The target is a bacterial heavy metal transport/detoxification protein.

Target sequence: MARYLLKVPDISCNHCKMRIQKALEEIGEKDFEVKVAEKEVIIDTENIEKVVKKLEEIDYPVEQAIIQ

Starting antibody Fv, numbered sequentially along each chain: VH: QVQLQESGPGLVKPSETLSLTCTVSGGISINYQWSWVRQPPGKGLEWIGYILFGVVKPYNPSLKSRLTISVDMSKSQFSLTLSSATAADTAVYYCARFNQINAEQGFDYWGQGTLVTVSS VL: DIVMTQSPLSLPVTPGEPASISCRSSQSVLYSDGYNFLAWYLQKPGQSPQLLIYLASNRASGVPDRFSGSGSGTDFTLKISRVEAEDVGVYYCMQSLDPPYTFGQGTRLEIK

Predicted complex (target, then binder):
């Protein structure tokens, strides 16, 4: 389990946030926050590769990350 | 304990694909940015791009249309291809590990560098 | 792209004297977590670059304490309190706040 700050530049509105939240819930993630203004997803996960692949599938690719 | 070593052809013809492999003797963790940096002879450093989490691939916009970085975890290798090579791609190519864990932001291990010349 | 500008580009120094290198960024590299995503590297003649300073002011492992970094936002400085012969080479600052990561032009430190 690690905490990731994912930079997702295509986040632009609450509709984007809702799509991302639904997608992360679909793959079983529970501990995350989508920040629209900052264009970030903060997530605690044991499977970051699955998270990043899912975001790419819904057209919200991760461009950079900080690992806390 | 980590060592990086570039390998690949030192001479590439114009219009052909420049291809390099970096072998990582300490193993490849998906939590590092496995990166390429180049340096034209006598000039400064230019960031090329990296692969993170096996799938996140930020590329220098100036190279993006010709560039692919990939990783093979089973061989502890990551690679660079740059299609349609020109003389401007002549440089020493470094592979490097960018450490971003626990807010340590820097290239902490570098390969020796390998010169690639693009010439007829 | 964040442009990194170093000065001076050439820095002759007498051994035992201090040296100072400036790096300015076209945009702030201070992130919302309070860290400046700014690093310094030394490339000795014929060698790969090596990390000296990360997050503006932290010395990397094995780096002598005569090297220090300071600054915040857009203005950063690398200082060498007493230059030694082994400090010869090209110094680069680099920002890692946003891709593309960008280096300064380099500062060539020379003896004399």
């Amino acid at each position: 389990m690690a905490r990731y700050l994912l930079k997702v530049p295509d986040i632009s509105c609450n509709h984007c946030k809702m799509r991302i939240q639904k997608a992360l819930e679909e793959i079983g993630e529970k501990d995350f926050e989508v920040k629209v203004a900052e264009k970030e997803v903060i997530i605690d996960t044991e499977n970051i590769e699955k998270v990043v692949k899912k975001l790419e599938e819904i057209d919200y690719p991760v461009e950079q990350a900080i690992i806390q | 304990q980590v060592q990086l070593q570039e390998s690949g052809p030192g001479l590439v013809k114009p219009s052909e694909t420049l291809s390099l492999t970096c072998t990582v003797s300490g193993g490849i963790s998906i939590n590092y940015q496995w990166s390429w940096v180049r340096q034209p002879p006598g000039k400064g450093l230019e960031w090329i791009g990296y692969i993170l989490f096996g799938v996140v691939k930020p590329y220098n916009p100036s190279l993006k249309s010709r560039l692919t970085i990939s990783v093979d975890m089973s061989k502890s290798q990551f690679s660079l291809t740059l299609s349609s090579a020109t003389a401007a791609d002549t440089a020493v190519y470094y592979c490097a590990r960018f450490n971003q864990i626990n807010a340590e932001q820097g290239f902490d291990y570098w390969g020796q560098g390998t010169l690639v010349t693009v010439s007829s | 792209d964040i442009v990194m500008t170093q000065s001076p580009l050439s820095l002759p120094v007498t051994p035992g004297e201090p040296a100072s290198i400036s790096c300015r960024s076209s945009q702030s590299v201070l992130y919302s977590d309070g860290y400046n995503f700014l690093a310094w590297y030394l490339q000795k003649p014929g060698q790969s670059p090596q990390l000296l300073i990360y997050l503006a002011s932290n010395r990397a492992s094995g780096v002598p304490d005569r090297f220090s970094g300071s600054g915040s936002g857009t203005d950063f400085t690398l200082k060498i309190s007493r230059v030694e012969a082994e400090d010869v080479g090209v110094y680069y600052c680099m920002q890692s706040l946003d891709p593309p990561y960008t280096f300064g032009q380099g500062t060539r430190l020379e003896i004399k």

All structures and binding changes described here are computed predictions, and none has been checked by measurement.

Q: What happens when light-chain Pro99Leu puts a leucine into CDR-L3?

A: Computed binding goes up sharply, and this design becomes the running best. The proline rests against target Gln64, whereas the leucine lies against both Glu63 and Gln64. Light-chain Ser96 and Tyr101 lose their hydrogen bonds to Gln64, so a longer, more flexible side chain seems to fit this target strand well enough to outweigh those losses.

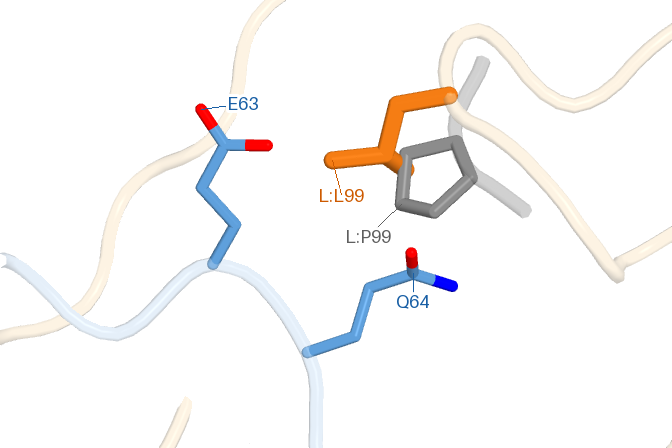
Light-chain Pro99Leu, with the old side chain in gray, the new one in orange, and target Glu63 and Gln64 in blue. Here and below, any dashes link polar atoms that lie close in one sampled model; a bond that most other predictions lack is treated as absent in the text.

Q: How does light-chain Ser32Thr, which adds a methyl group in CDR-L1, compare?

A: Predicted binding is about the same, so the serine stays. It has no lasting contact with the target, and the threonine only grazes target Glu40, probably too lightly to matter.

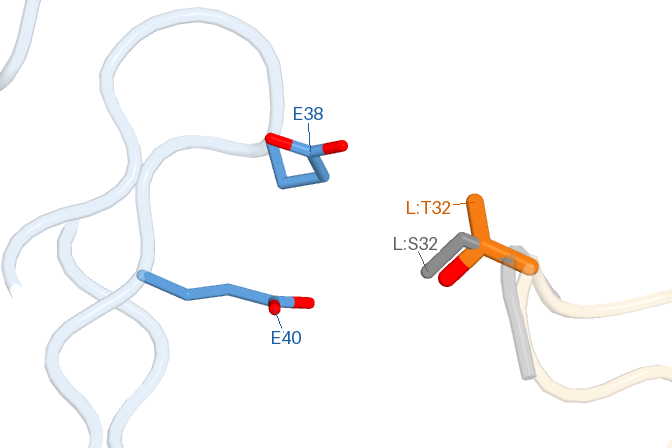
Light-chain Ser32Thr, with target Glu38 and Glu40.

Q: What about light-chain Asp33Ser, one position further along that loop?

A: This design outperforms the running best in silico and takes its place. Neither residue touches the target steadily, although the hydrogen bond from light-chain Tyr101 to target Gln64 returns. Removing a negative charge may suit a loop that lies near target Glu40, but no direct contact explains the gain.

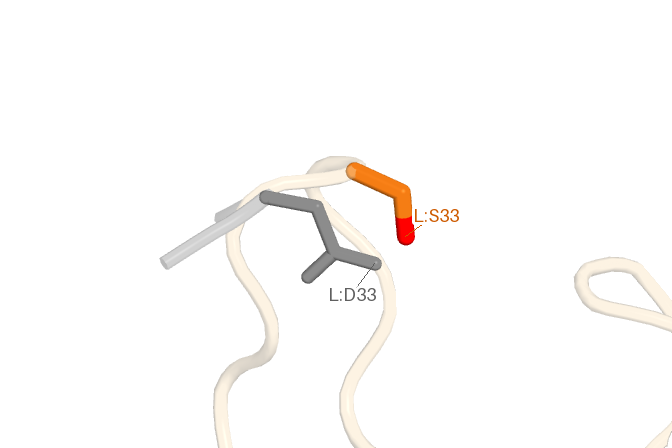
Light-chain Asp33Ser, with no target residue near enough to be drawn.

Q: Light-chain Phe37Leu replaces an aromatic ring in CDR-L1 with a smaller hydrophobic group. What follows?

A: Computed binding goes down, and the phenylalanine is kept. Its ring lies against target Ile66, a contact the leucine does not maintain, presumably for lack of reach. The hydrogen bond from heavy-chain Asn31 to target Tyr4 also disappears.

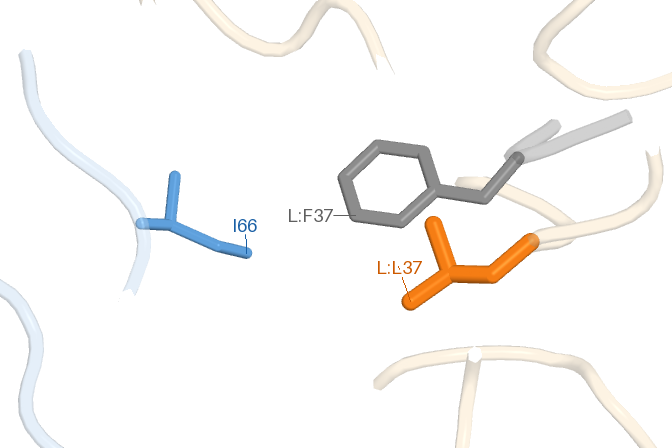
Light-chain Phe37Leu, with target Ile66.

Q: What does a positive charge do in CDR-L3, through light-chain Leu99Arg?

A: The design is roughly level with the running best in silico, and the leucine stays. Where leucine leans on target Glu63 and Gln64, arginine lies along Glu63, forms a salt bridge with it, and makes a backbone hydrogen bond to Gln64. Meanwhile heavy-chain Leu52 settles against target Val62, Glu63 and Gln64, as heavy-chain Val55 leaves target Lys53 and heavy-chain Val56 leaves Val62 and Glu63. These gains and losses may simply cancel.

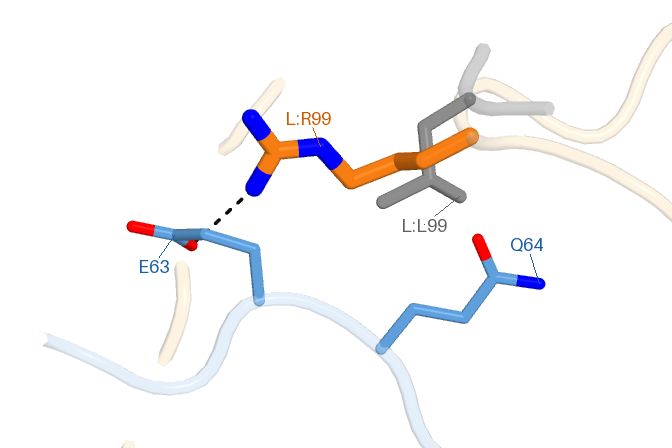
Light-chain Leu99Arg, with target Glu63 and Gln64.

Q: How do heavy-chain Gln100Thr in CDR-H3 and light-chain Tyr31His in CDR-L1 fare together?

A: Computed binding hardly moves, and neither swap is carried forward. The glutamine contacts target Ala65 and Ile67, with a backbone-to-backbone hydrogen bond to Ile67; the threonine hydrogen-bonds to the backbone of both. The histidine trades the tyrosine's contact with target Ile66 for a hydrogen bond to target Glu40, and light-chain Asp98 gains a salt bridge with target Lys7. Polar contacts may be making up for lost packing, but the effects of the two swaps cannot be separated.

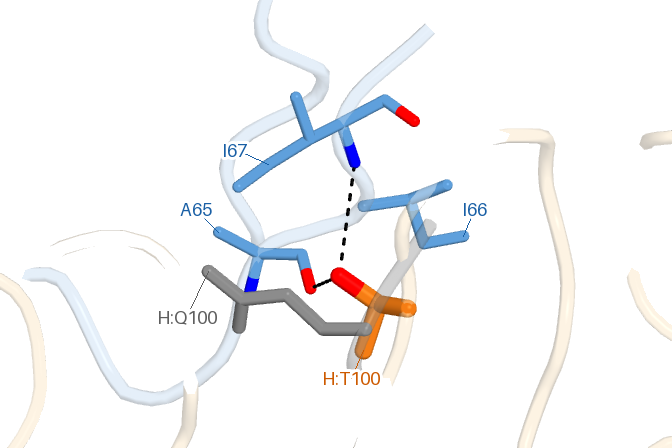
Heavy-chain Gln100Thr, with target Ala65, Ile66 and Ile67.

Q: In CDR-H2, what comes of heavy-chain Phe53Met?

A: It underperforms in silico and is set aside. The phenylalanine sits in a hydrophobic patch formed by target Tyr4, Leu6 and Ala65 on the strands and Ile48 and Val52 on a helix. Methionine keeps Tyr4, Ile48 and Val52 but loses Leu6 and Ala65, which suggests that a slender, flexible chain fills this space less completely than a ring.

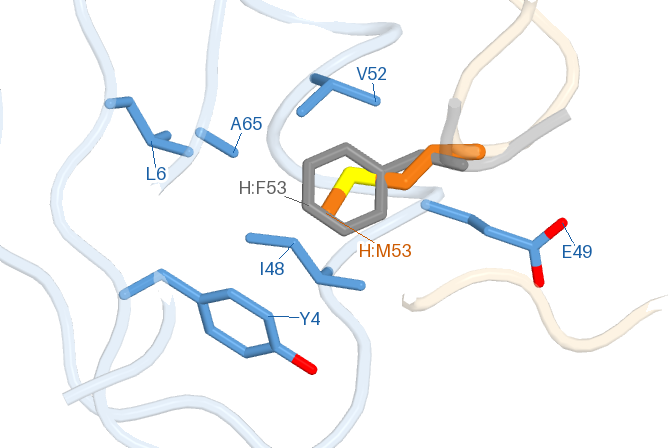
Heavy-chain Phe53Met, with target Tyr4, Leu6, Ile48, Glu49, Val52 and Ala65.

Q: And if that ring is given a hydroxyl, as in heavy-chain Phe53Tyr?

A: Computed binding goes down steeply, so the phenylalanine remains. Tyrosine still meets target Tyr4, Ile48, Val52 and Ala65, but not Leu6. Heavy-chain Asn31 loses its hydrogen bond to Tyr4, and heavy-chain Gln100 exchanges its backbone bond with target Ile67 for a hydrogen bond to the backbone of Ala65. A likely reading is that the hydroxyl is costly to fit among nonpolar residues and disturbs the neighboring loops.

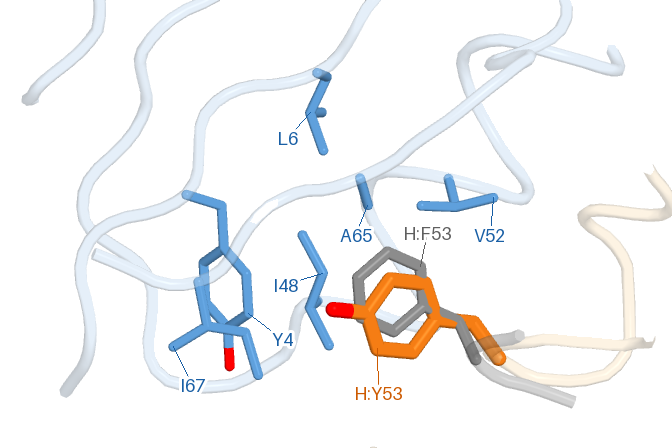
Heavy-chain Phe53Tyr, with target Tyr4, Leu6, Ile48, Val52, Ala65 and Ile67.

Q: Heavy-chain Pro58Asn places a polar amide further along CDR-H2. Which way does that go?

A: The design underperforms the running best in silico and is dropped. Proline only brushes target Glu63, while asparagine hydrogen-bonds to its backbone, but heavy-chain Val56 loses contact with the same glutamate. The new bond may not repay the lost packing and the cost of taking an amide out of water.

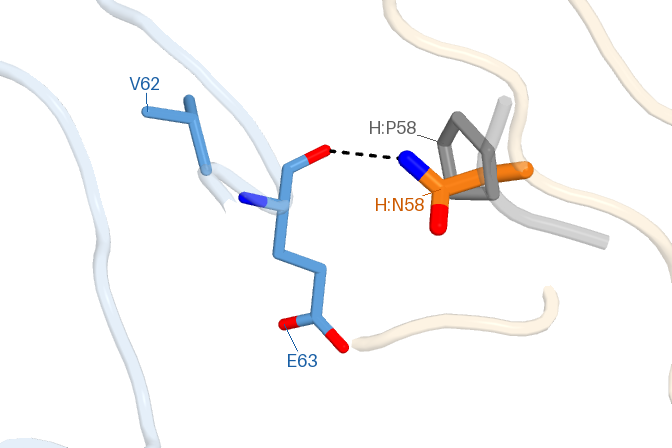
Heavy-chain Pro58Asn, with target Val62 and Glu63.

Q: What is the effect of heavy-chain Asn31Met in CDR-H1?

A: Predicted binding falls a long way, and the asparagine is retained. Asparagine hydrogen-bonds to target Tyr4 and rests on target Ile67. Methionine touches both but gives up the hydrogen bond, so this spot appears to prefer a compact polar partner for Tyr4 over extra hydrophobic bulk.

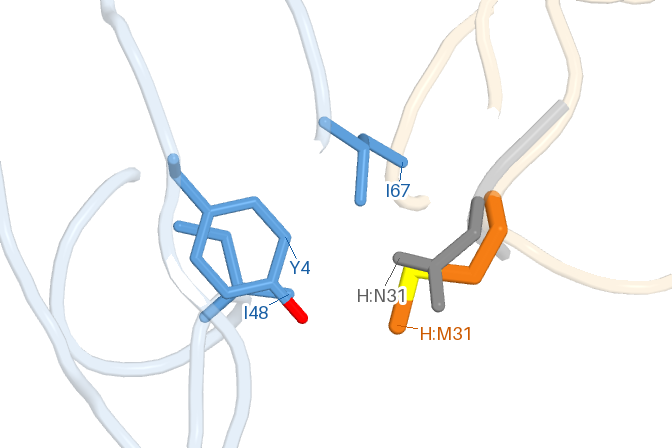
Heavy-chain Asn31Met, with target Tyr4, Ile48 and Ile67.

Q: Heavy-chain Ile101Tyr brings a larger side chain into CDR-H3. How does it compare?

A: It is about even in silico, leaving the running best unchanged. The isoleucine's faint touch on target Ile67 becomes a fuller contact with tyrosine, and heavy-chain Asn102 now meets target Gln68. The contacts do not explain why these additions bring no gain.

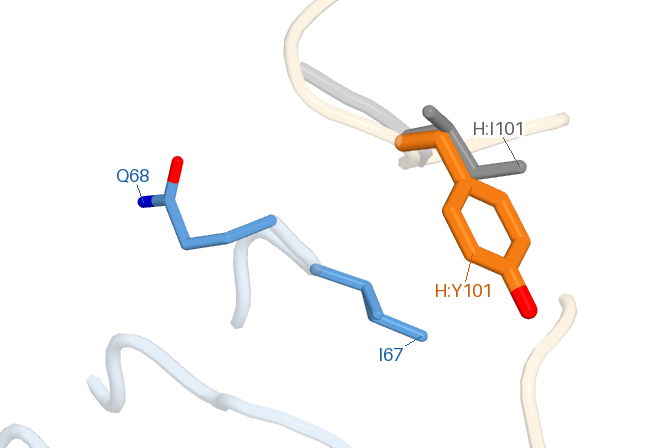
Heavy-chain Ile101Tyr, with target Ile67 and Gln68.

Q: What does a branched aliphatic side chain do in CDR-H2, with heavy-chain Phe53Ile?

A: This design underperforms by a wide margin in silico and is not kept. Isoleucine loses the phenylalanine's whole patch of target Tyr4, Leu6, Ile48, Val52 and Ala65, and lies against target Glu49 instead. Heavy-chain Leu52 picks up Ala65, while light-chain Tyr31 comes off target Ile66. Hydrophobicity alone seems insufficient here without the size and flat shape of the ring.

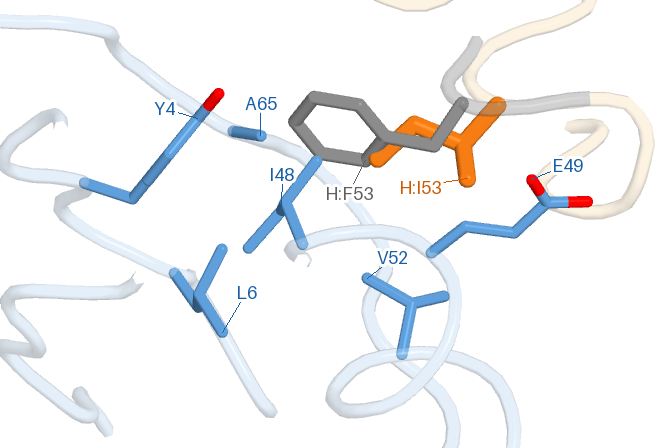
Heavy-chain Phe53Ile, with target Tyr4, Leu6, Ile48, Glu49, Val52 and Ala65.

Q: Back in CDR-L1, how does light-chain Tyr31Leu do?

A: Computed binding goes down heavily, and the tyrosine stays. Its ring presses against target Ile66, whereas leucine only skims target Lys7, Glu40 and Ile66. Heavy-chain Asn31 also loses its hydrogen bond to target Tyr4. Since histidine is tolerated here, at least alongside another swap, the position may favor a flat ring with a polar group.

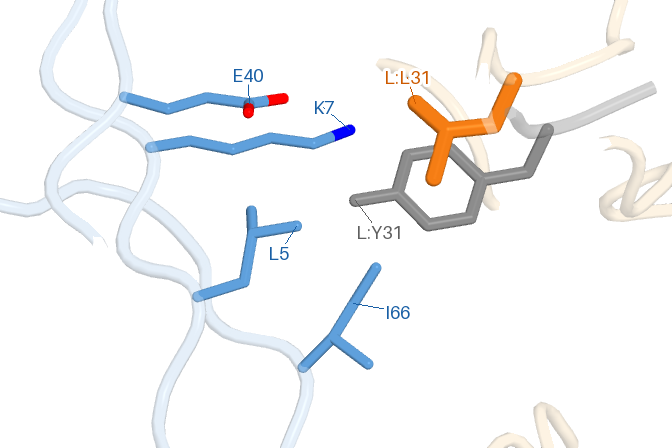
Light-chain Tyr31Leu, with target Leu5, Lys7, Glu40 and Ile66.

Q: Suppose light-chain Leu99Ala shortens that CDR-L3 side chain to a methyl group. What then?

A: The result is a large drop in predicted binding, and the swap is discarded. Leucine covers target Glu63 and Gln64, but alanine scarcely reaches Gln64. Heavy-chain Tyr50 loses a hydrogen bond to the backbone of Glu63 as well. A new salt bridge between light-chain Asp98 and target Lys7 apparently cannot compensate.

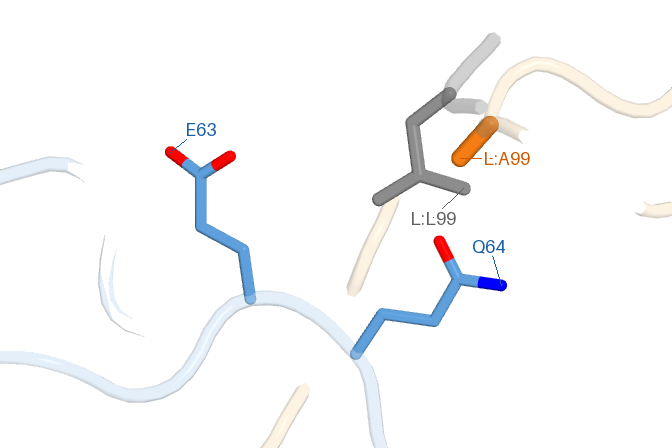
Light-chain Leu99Ala, with target Glu63 and Gln64.

Q: What if the same leucine becomes its isomer, in light-chain Leu99Ile?

A: The design greatly underperforms in silico, so leucine holds its place. Both residues lie against target Glu63 and Gln64, and the contacts do not account for the difference. One possibility is that the site needs a long side chain with no branch next to the backbone, which describes leucine and arginine but not isoleucine, alanine or proline.

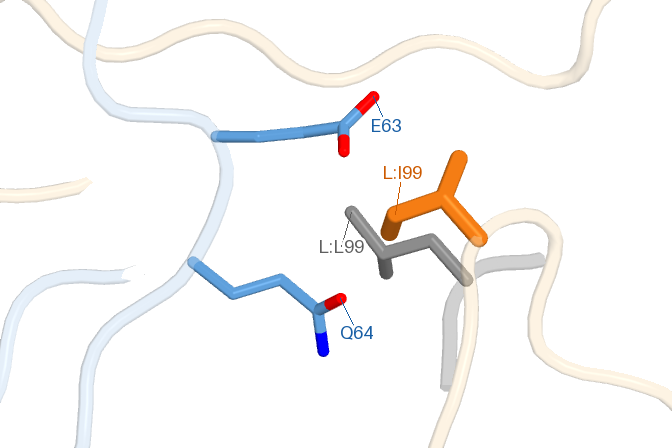
Light-chain Leu99Ile, with target Glu63 and Gln64.

Q: Heavy-chain Ile30Asp puts an acidic residue into CDR-H1. What is the outcome?

A: Computed binding goes down, and the isoleucine is kept. It makes only glancing contact with target Ile48, while the aspartate brings its negative charge close to target Glu49. Repulsion is a plausible cause, and the loss of the hydrogen bond between heavy-chain Asn31 and target Tyr4 may add to it.

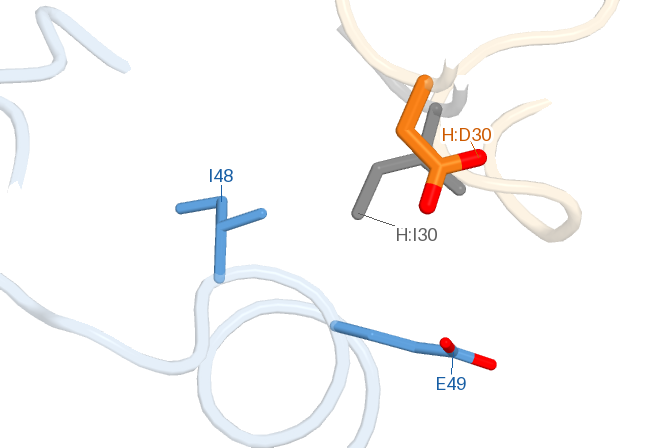
Heavy-chain Ile30Asp, with target Ile48 and Glu49.

Q: What happens with heavy-chain Ser29Asp in CDR-H1 and heavy-chain Pro58Ile in CDR-H2 combined?

A: The pair outperforms in silico, making this design the running best. Neither serine nor aspartate at position 29 holds a contact with the target. At position 58, the proline's light touch on target Glu63 gives way to isoleucine sitting firmly against it. Nonpolar packing there may help where asparagine's hydrogen bond does not, but the swaps arrive together and neither can be given the credit alone.

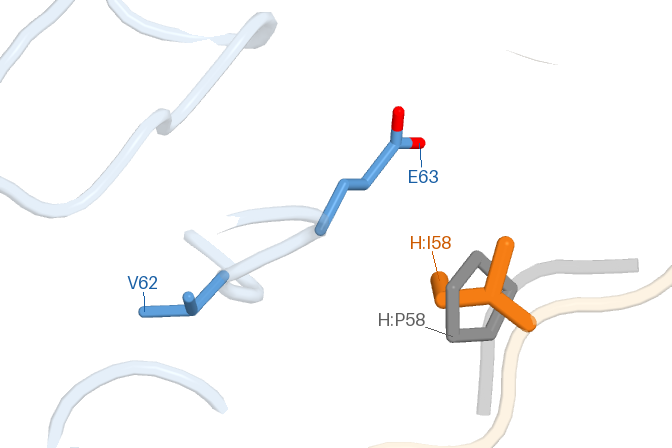
Heavy-chain Pro58Ile, with target Val62 and Glu63.

That design is the best overall, carrying light-chain Pro99Leu and Asp33Ser with heavy-chain Ser29Asp and Pro58Ile. It far outperforms the starting antibody in silico, and its interface is predicted with confidence.

Final sequence: VH: QVQLQESGPGLVKPSETLSLTCTVSGGIDINYQWSWVRQPPGKGLEWIGYILFGVVKIYNPSLKSRLTISVDMSKSQFSLTLSSATAADTAVYYCARFNQINAEQGFDYWGQGTLVTVSS VL: DIVMTQSPLSLPVTPGEPASISCRSSQSVLYSSGYNFLAWYLQKPGQSPQLLIYLASNRASGVPDRFSGSGSGTDFTLKISRVEAEDVGVYYCMQSLDLPYTFGQGTRLEIK

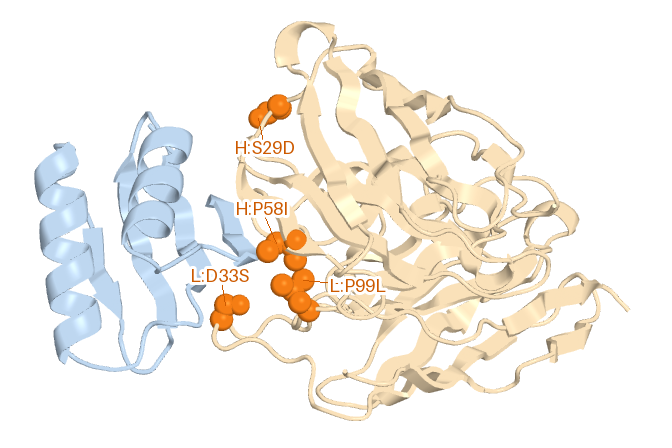
The whole final complex, with the target in pale blue, the binder in pale orange, and the side chains that differ from the start as orange spheres.

The predictions favor a binder that fills the hydrophobic patch between the target's helix and strands and follows the target strand from Glu63 to Ile67. On the heavy chain, this means phenylalanine at position 53 for the patch and asparagine at 31 to hydrogen-bond with target Tyr4, while the backbone at 100 and 102 pairs with that of target Ile67. Heavy-chain Ile58, against target Glu63, is favored in company with heavy-chain Asp29.

On the light chain, the predictions favor aromatic rings at 31 and 37 around target Ile66, serine over aspartate at 33, and leucine at 99 against target Gln64, where arginine does about as well.

They argue against replacing or hydroxylating the ring of heavy-chain Phe53, putting methionine at heavy-chain 31 or asparagine at heavy-chain 58, placing an acid near target Glu49, and using proline, alanine or isoleucine at light-chain 99. An added hydrogen bond or salt bridge does not by itself raise computed binding, which here seems to depend more on how closely each side chain's shape suits its site.